Client: The target is the CUB domain of the Cubilin homolog from Drosophila melanogaster.

Target sequence: CMEELRGTFGFFQSPNYPKMYPNNLECYWLITVEQDSAIELTINNIDLEDSPNCTKDALTVSNHKNSVEVHERHCGSTTKLVITSSGHRLHVRFISDNSHNGLGFEATYRTV

Starting binder: SRAEYLRAGADLEAKLEELLEQIRITPLSEAVRAELSRRVDSIIRDMNEVGQRPGDFAGVDRILAKIDESLAYVARNRLN

Co-folded model of the target and the binder:
């Protein structure tokens, strides 16, 4: 799945949340806010398949679609992550493999 | 004002998180879960639309009402 989010605030979640996410996903969310502002992204109730270096299921957050200035790679279980962008865009990527799924995640963002 | 928009977003976020938590912890039939899934999808779409319209506080109020109605629906349909 792929979605562009351009509001002052917004919400998104993994497919099927709060039920187990499907296998073999590759999802993208591109968040763009006003150019003179930053983004505070809050990701809640992360429940992904855990693996060494998150090589199976992973949630990745970066500053640019094709640039990786902010490397946040997450799997396993975490109640809450808060990420503040350095610019007005964030790219969120969610990958699942062909085995062992979790419940996924929910996320909201706001302009700061 | 910009501050009002940010507070509105935070309020919606908090209310939606409450709804999702109640759905997770409440024993509910599959039919009720399917209906709640549709309601949550609608709420998310509305939130993302309102976020694109600064100053749409009527839209914010409508979404809050939808969330409250969904919370009531969860409570009414709790299995015992």
């Amino acid at each position: 799945c792929m979605e562009e989010l351009r509001g002052t605030f917004g919400f998104f979640q993994s497919p099927n949340y709060p039920k187990m996410y499907p296998n073999n996903l590759e999802c993208y969310w591109l968040i763009t806010v006003e150019q003179d502002s930053a983004i505070e992204l809050t990701i809640n109730n992360i429940d992904l398949e855990d693996s060494p270096n998150c090589t199976k299921d992973a949630l990745t957050v970066s500053n640019h679609k094709n640039s990786v200035e902010v490397h946040e790679r997450h799997c396993g279980s975490t109640t809450k992550l808060v990420i503040t962008s350095s610019g007005h865009r964030l790219h969120v990527r969610f990958i699942s493999d062909n085995s062992h799924n979790g419940l996924g995640f929910e996320a909201t963002y706001r302009t700061v | 004002s910009r501050a009002e928009y940010l507070r509105a977003g935070a309020d919606l976020e908090a209310k939606l998180e409450e709804l999702l938590e109640q759905i997770r912890i409440t024993p509910l039939s599959e039919a009720v879960r399917a209906e709640l899934s549709r309601r949550v999808d609608s709420i998310i779409r509305d939130m993302n639309e309102v976020g694109q319209r600064p100053g749409d506080f009527a839209g914010v109020d409508r979404i809050l009402a939808k969330i409250d109605e969904s919370l009531a629906y969860v409570a009414r349909n709790r299995l015992n």

All structures and binding outcomes here are computed predictions, not laboratory measurements.

What does L6H+G51Y do to the binder?

Consultant: Computed binding goes down, so the starting binder remains the parent sequence. There, L6 in helix 1 rests against target T111, while the backbone of G51 in helix 2 hydrogen-bonds to target T8. Tyrosine may be too bulky for such a close approach, but the new design cannot be placed reliably, and neither substitution can be singled out.

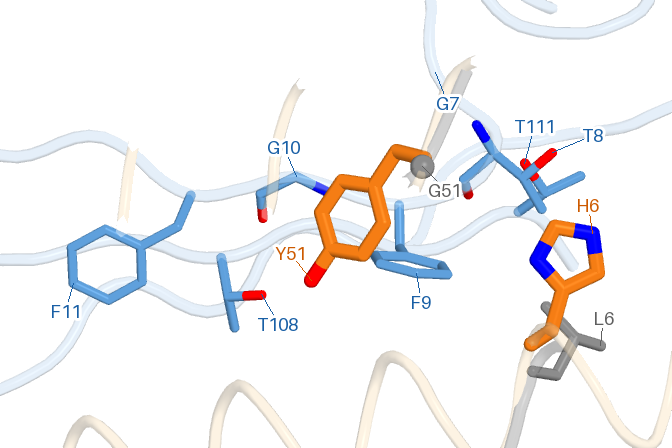
L6H+G51Y laid onto the parent's pose near target T8, F9 and T111, with old side chains gray, new ones orange and target residues blue. Dashes in these pictures mark polar contacts in a single prediction; the discussion ignores those that don't recur across predictions.

Client: How about R2N+E17N, both in helix 1?

Consultant: Predicted binding is about the same, and the pair is not kept. Binder R2 only grazes target S37 and T111, so little is lost when N2 finds no lasting partner. At position 17, the asparagine amide preserves glutamate's hydrogen bond to target N44.

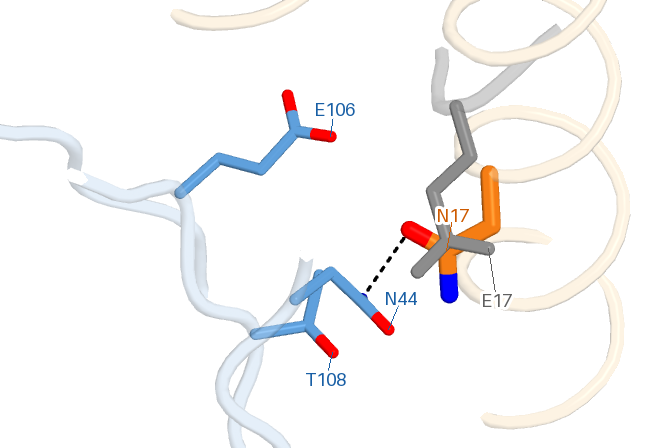
E17N with target N44, E106 and T108.

Client: What happens with R33E, in helix 2?

Consultant: It gives a large predicted gain. Binder R33 has no stable contact with the target, whereas E33 lies against target K19 and forms a salt bridge. Reversing the charge probably helps by giving that positive lysine a negative partner. Elsewhere, binder L20 reaches target Y17, and binder E17 comes close to the similarly charged target E106. R33E enters the parent sequence.

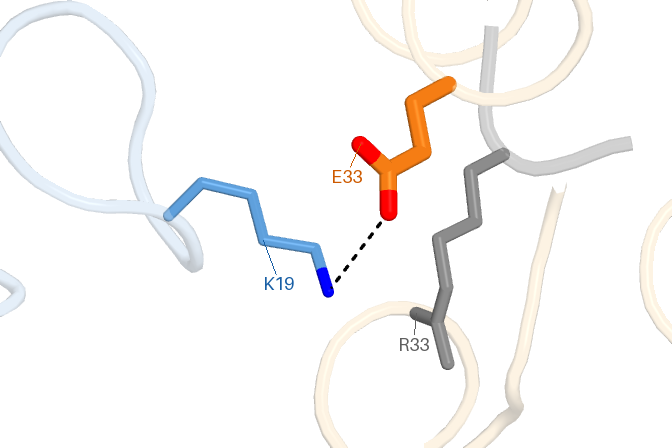
R33E with target K19.

Client: And G51T+Q52Y, further along that helix?

Consultant: Computed binding drops sharply, so the parent sequence stands. Binder G51 normally bonds backbone to backbone with target T8, and binder Q52 leans on target G7. Larger side chains might crowd this target loop, but with no dependable model of the new complex, that remains a guess.

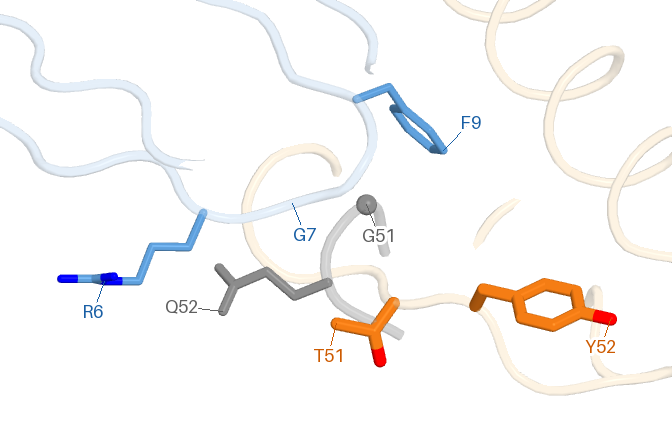
G51T+Q52Y laid onto the parent's pose near target R6, G7 and F9.

Client: How does L12I+L20M fare?

Consultant: This design is a much poorer predicted binder and is set aside. In helix 1, position 12 loses its faint contact with target F9. Binder L20 sits against target F11 and Y17, while M20 keeps Y17 but trades F11 for P18. Leaving the F11 ring may be costly even though methionine is also hydrophobic, but L12I could share the blame.

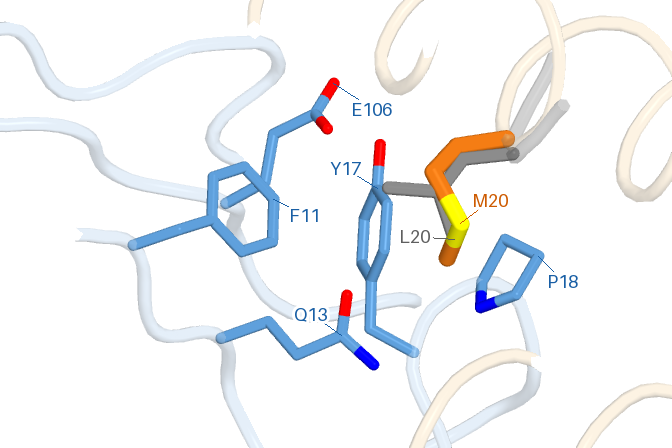
L20M with target F11, Y17 and P18.

Client: What about L6T+I23S?

Consultant: That is a large predicted loss, and neither substitution is kept. Binder position 6 is marginal either way: leucine brushes target T8, and threonine brushes T8, R110 and T111. The clearer change is further along helix 1, where I23 covers target P18 and the small, polar serine no longer does. Losing that nonpolar contact is the likelier cause.

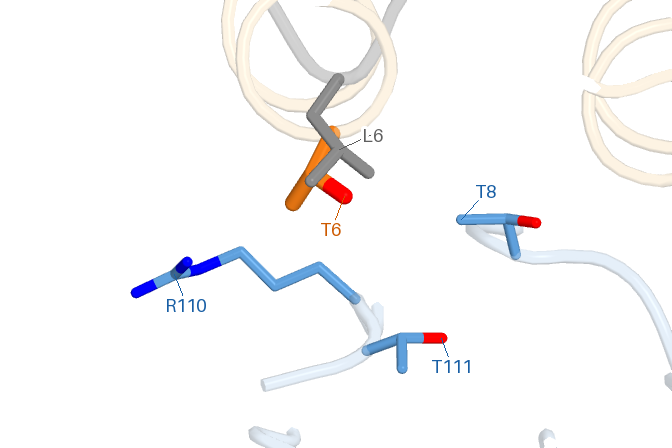
L6T with target T8, R110 and T111.

Client: What comes of I44T+V50L, in helix 2?

Consultant: It is predicted to impair binding, so the parent sequence is unchanged. Binder I44 lies across target F11 and Q13; T44 still meets F11 and hydrogen-bonds to Q13. Binder L50 engages target F9 more fully than valine does. These contacts do not readily explain the loss, though threonine offers the aromatic ring less hydrophobic surface.

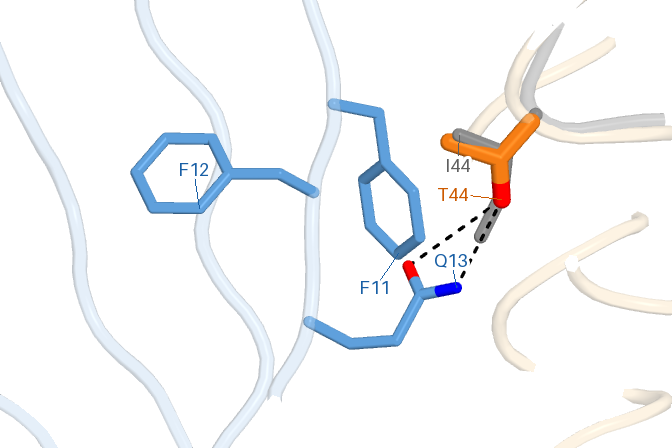
I44T with target F11, F12 and Q13.

Client: And E17R+M47I, one in each helix?

Consultant: Computed binding goes up, and this design becomes the parent sequence. Binder E17 hydrogen-bonds to target N44 but puts a negative charge beside target E106. R17 gives up that bond and forms a salt bridge with E106. Meanwhile, binder position 47 shifts from target F11 to F9, and binder E13 gains a hydrogen bond to the backbone of target G10. Turning repulsion into attraction is a plausible reason for the gain, although M47I may contribute.

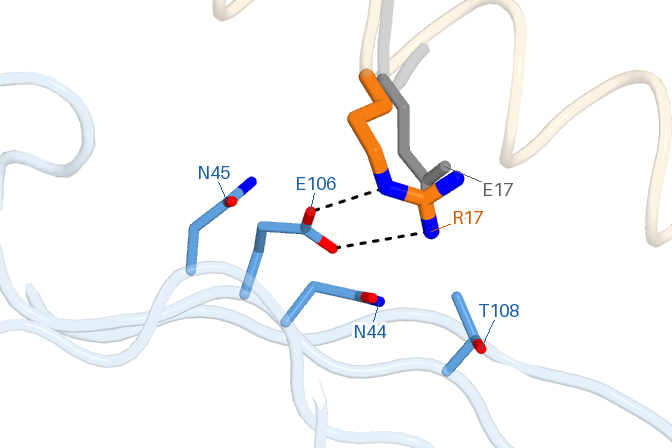
E17R with target N44, E106 and T108.

Client: What does R24S do?

Consultant: Computed binding hardly moves, so R24 stays. Both arginine and serine contact target P18 from this spot in helix 1, which suggests that neither the long side chain nor its charge is essential here.

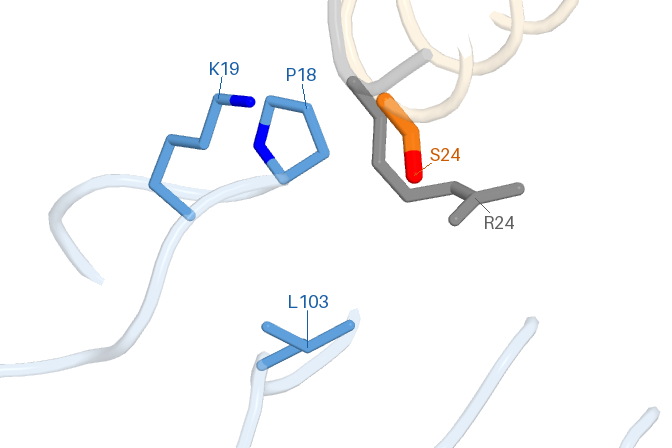
R24S with target P18, K19 and L103.

Client: How about E13Y, also in helix 1?

Consultant: There is no appreciable predicted change, and E13 is retained. Both side chains lie against target F11 and T108. Tyrosine replaces the hydrogen bond to the target G10 backbone with bonds to target N44 and E106, while binder L20 loses touch with target F11. The gains and losses may simply cancel.

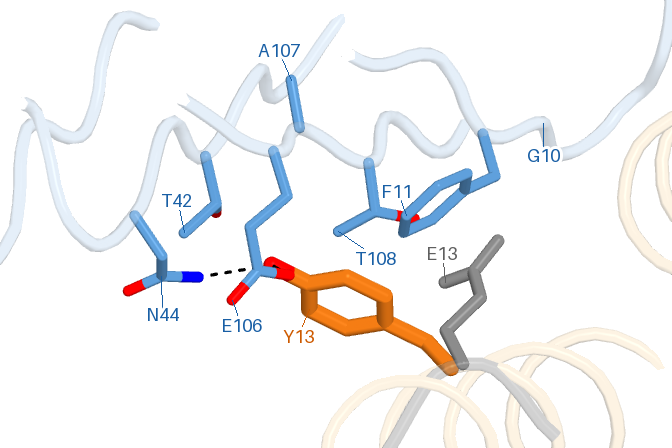
E13Y with target G10, F11, N44, E106 and T108.

Client: And L6F?

Consultant: It is neither a better nor a poorer predicted binder, so leucine stays. The ring keeps the contact with target T8 and adds target F9, while binder E13 loses its bond to target G10. Touching more of the target does not necessarily improve a design.

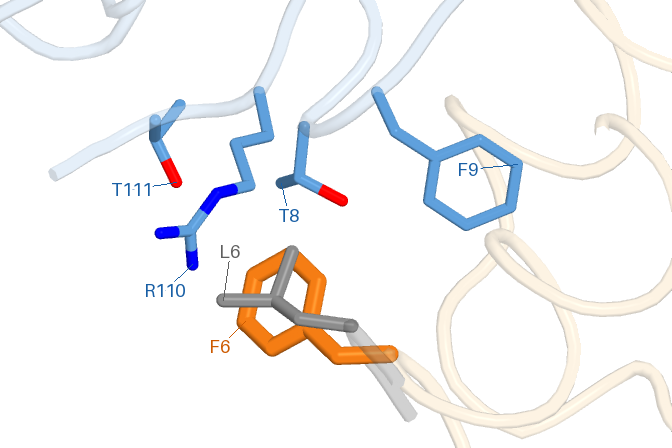
L6F with target T8, F9, R110 and T111.

Client: What is the outcome of I44V+G51T?

Consultant: A predicted loss, and the pair is dropped. The shorter V44 holds on to target F11 but no longer reaches target Q13. Binder T51 keeps the backbone-to-backbone bond with target T8, and it touches target F9 and hydrogen-bonds to its backbone. Threonine can therefore fit here, but helix 1 loses contacts with target T8, G10 and F11. The cost could come from a shift in how the binder sits, from reduced packing at position 44, or both.

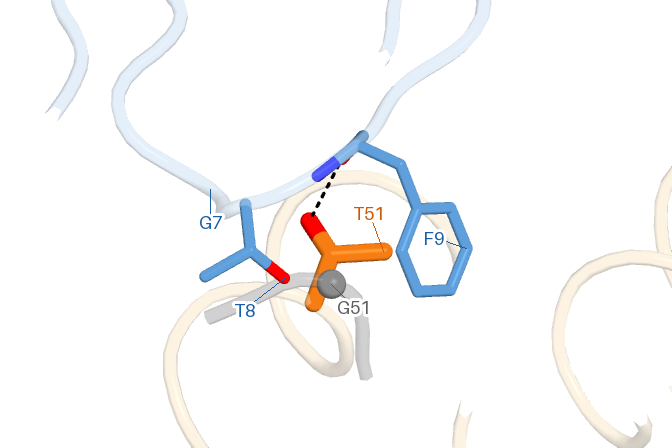
G51T with target G7, T8 and F9.

Client: What about L20R?

Consultant: It is predicted to impair binding severely, so L20 remains. Arginine keeps the contact with target Y17, hydrogen-bonds to target Q13 and forms a salt bridge with target E106. However, it abandons target F11, as does binder E13. The new polar contacts apparently cannot replace hydrophobic cover over that ring, a reading that also fits the design containing L20M.

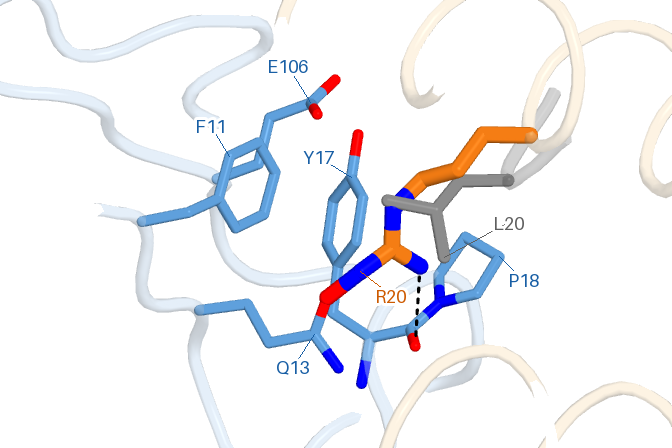
L20R with target F11, Q13, Y17 and E106.

Client: How does Y5W+I23W turn out?

Consultant: This is a better predicted binder, and it becomes the parent sequence. Early in helix 1, W5 keeps tyrosine's contact with target F9 and adds a hydrogen bond to target T8. At the other end, W23 spans target P18 and K19, where isoleucine reaches only P18. Binder R2 also gains hydrogen bonds to target T111. A broad indole ring should suit proline and the nonpolar stem of lysine, but either tryptophan could account for the gain.

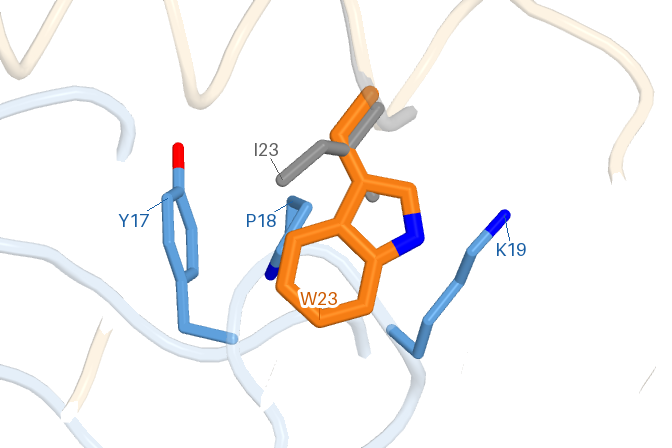
I23W with target Y17, P18 and K19.

Client: And L20V+W23R?

Consultant: Computed binding goes down, and neither is carried forward. Binder V20 retains target Y17 but loses F11, while binder R23 retains target P18 but loses K19. The salt bridge from binder E33 to target K19 also disappears, perhaps because arginine brings a positive charge near the lysine. Either substitution could be responsible.

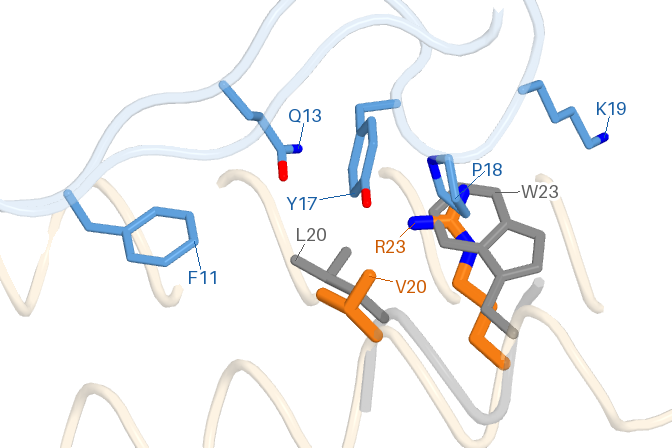
L20V+W23R with target F11, Y17, P18 and K19.

Client: What does L6K do?

Consultant: Predicted binding is essentially level, and the parent sequence stands. Binder L6 only skims target T8, R110 and T111. Lysine puts a positive charge near target R110, and binder R2 loses its hydrogen bonds to target T111. That this costs so little suggests a tolerant edge of the interface.

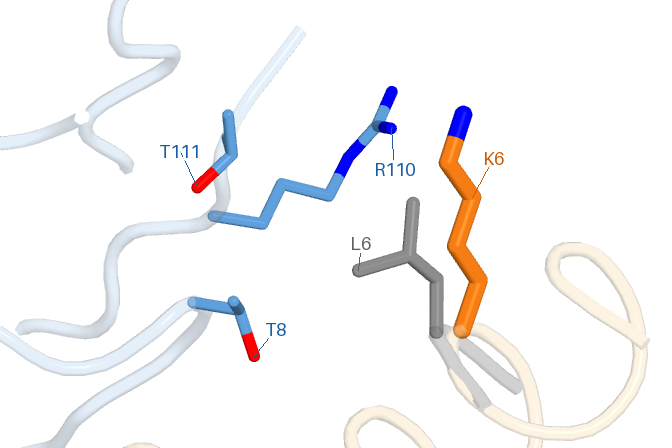
L6K with target T8, R110 and T111.

Client: Which design is best overall?

Consultant: The one carrying Y5W+E17R+I23W+R33E+M47I. It is a far better predicted binder than the start, and its interface is modelled with confidence.

Its sequence: SRAEWLRAGADLEAKLRELLEQWRITPLSEAVEAELSRRVDSIIRDINEVGQRPGDFAGVDRILAKIDESLAYVARNRLN

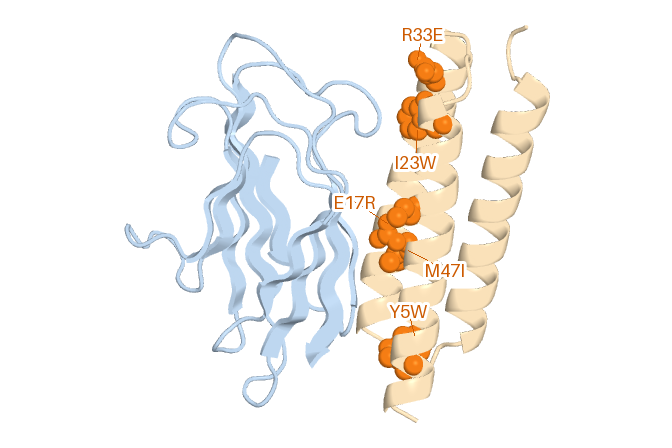
The whole final complex, with the target pale blue, the binder pale orange and side chains that differ from the start as orange spheres.

Client: What does this target want from a binder?

Consultant: The predictions favor hydrophobic cover for the target's strand residues F9 and F11. Binder W5, L12, I47 and V50 surround F9, while binder L16, L20 and I44 meet F11. Leucine at position 20 has the strongest support, since every design replacing it loses that contact and is a poorer predicted binder. Hydrogen bonds from binder N48 and G51 to the target backbone flank this patch.

Around it, the predictions favor complementary charges: an acid at binder position 33 for target K19 and, less certainly, a base at 17 for target E106. Tryptophans at binder positions 5 and 23 are favored as a pair, the latter covering the target loop at P18 and K19. Binder positions 2, 6, 13 and 24 tolerate at least some change.

The predictions argue against replacing binder L20. On the evidence of paired substitutions only, they also disfavor polar side chains at 23, smaller ones at 44 and larger ones in place of G51.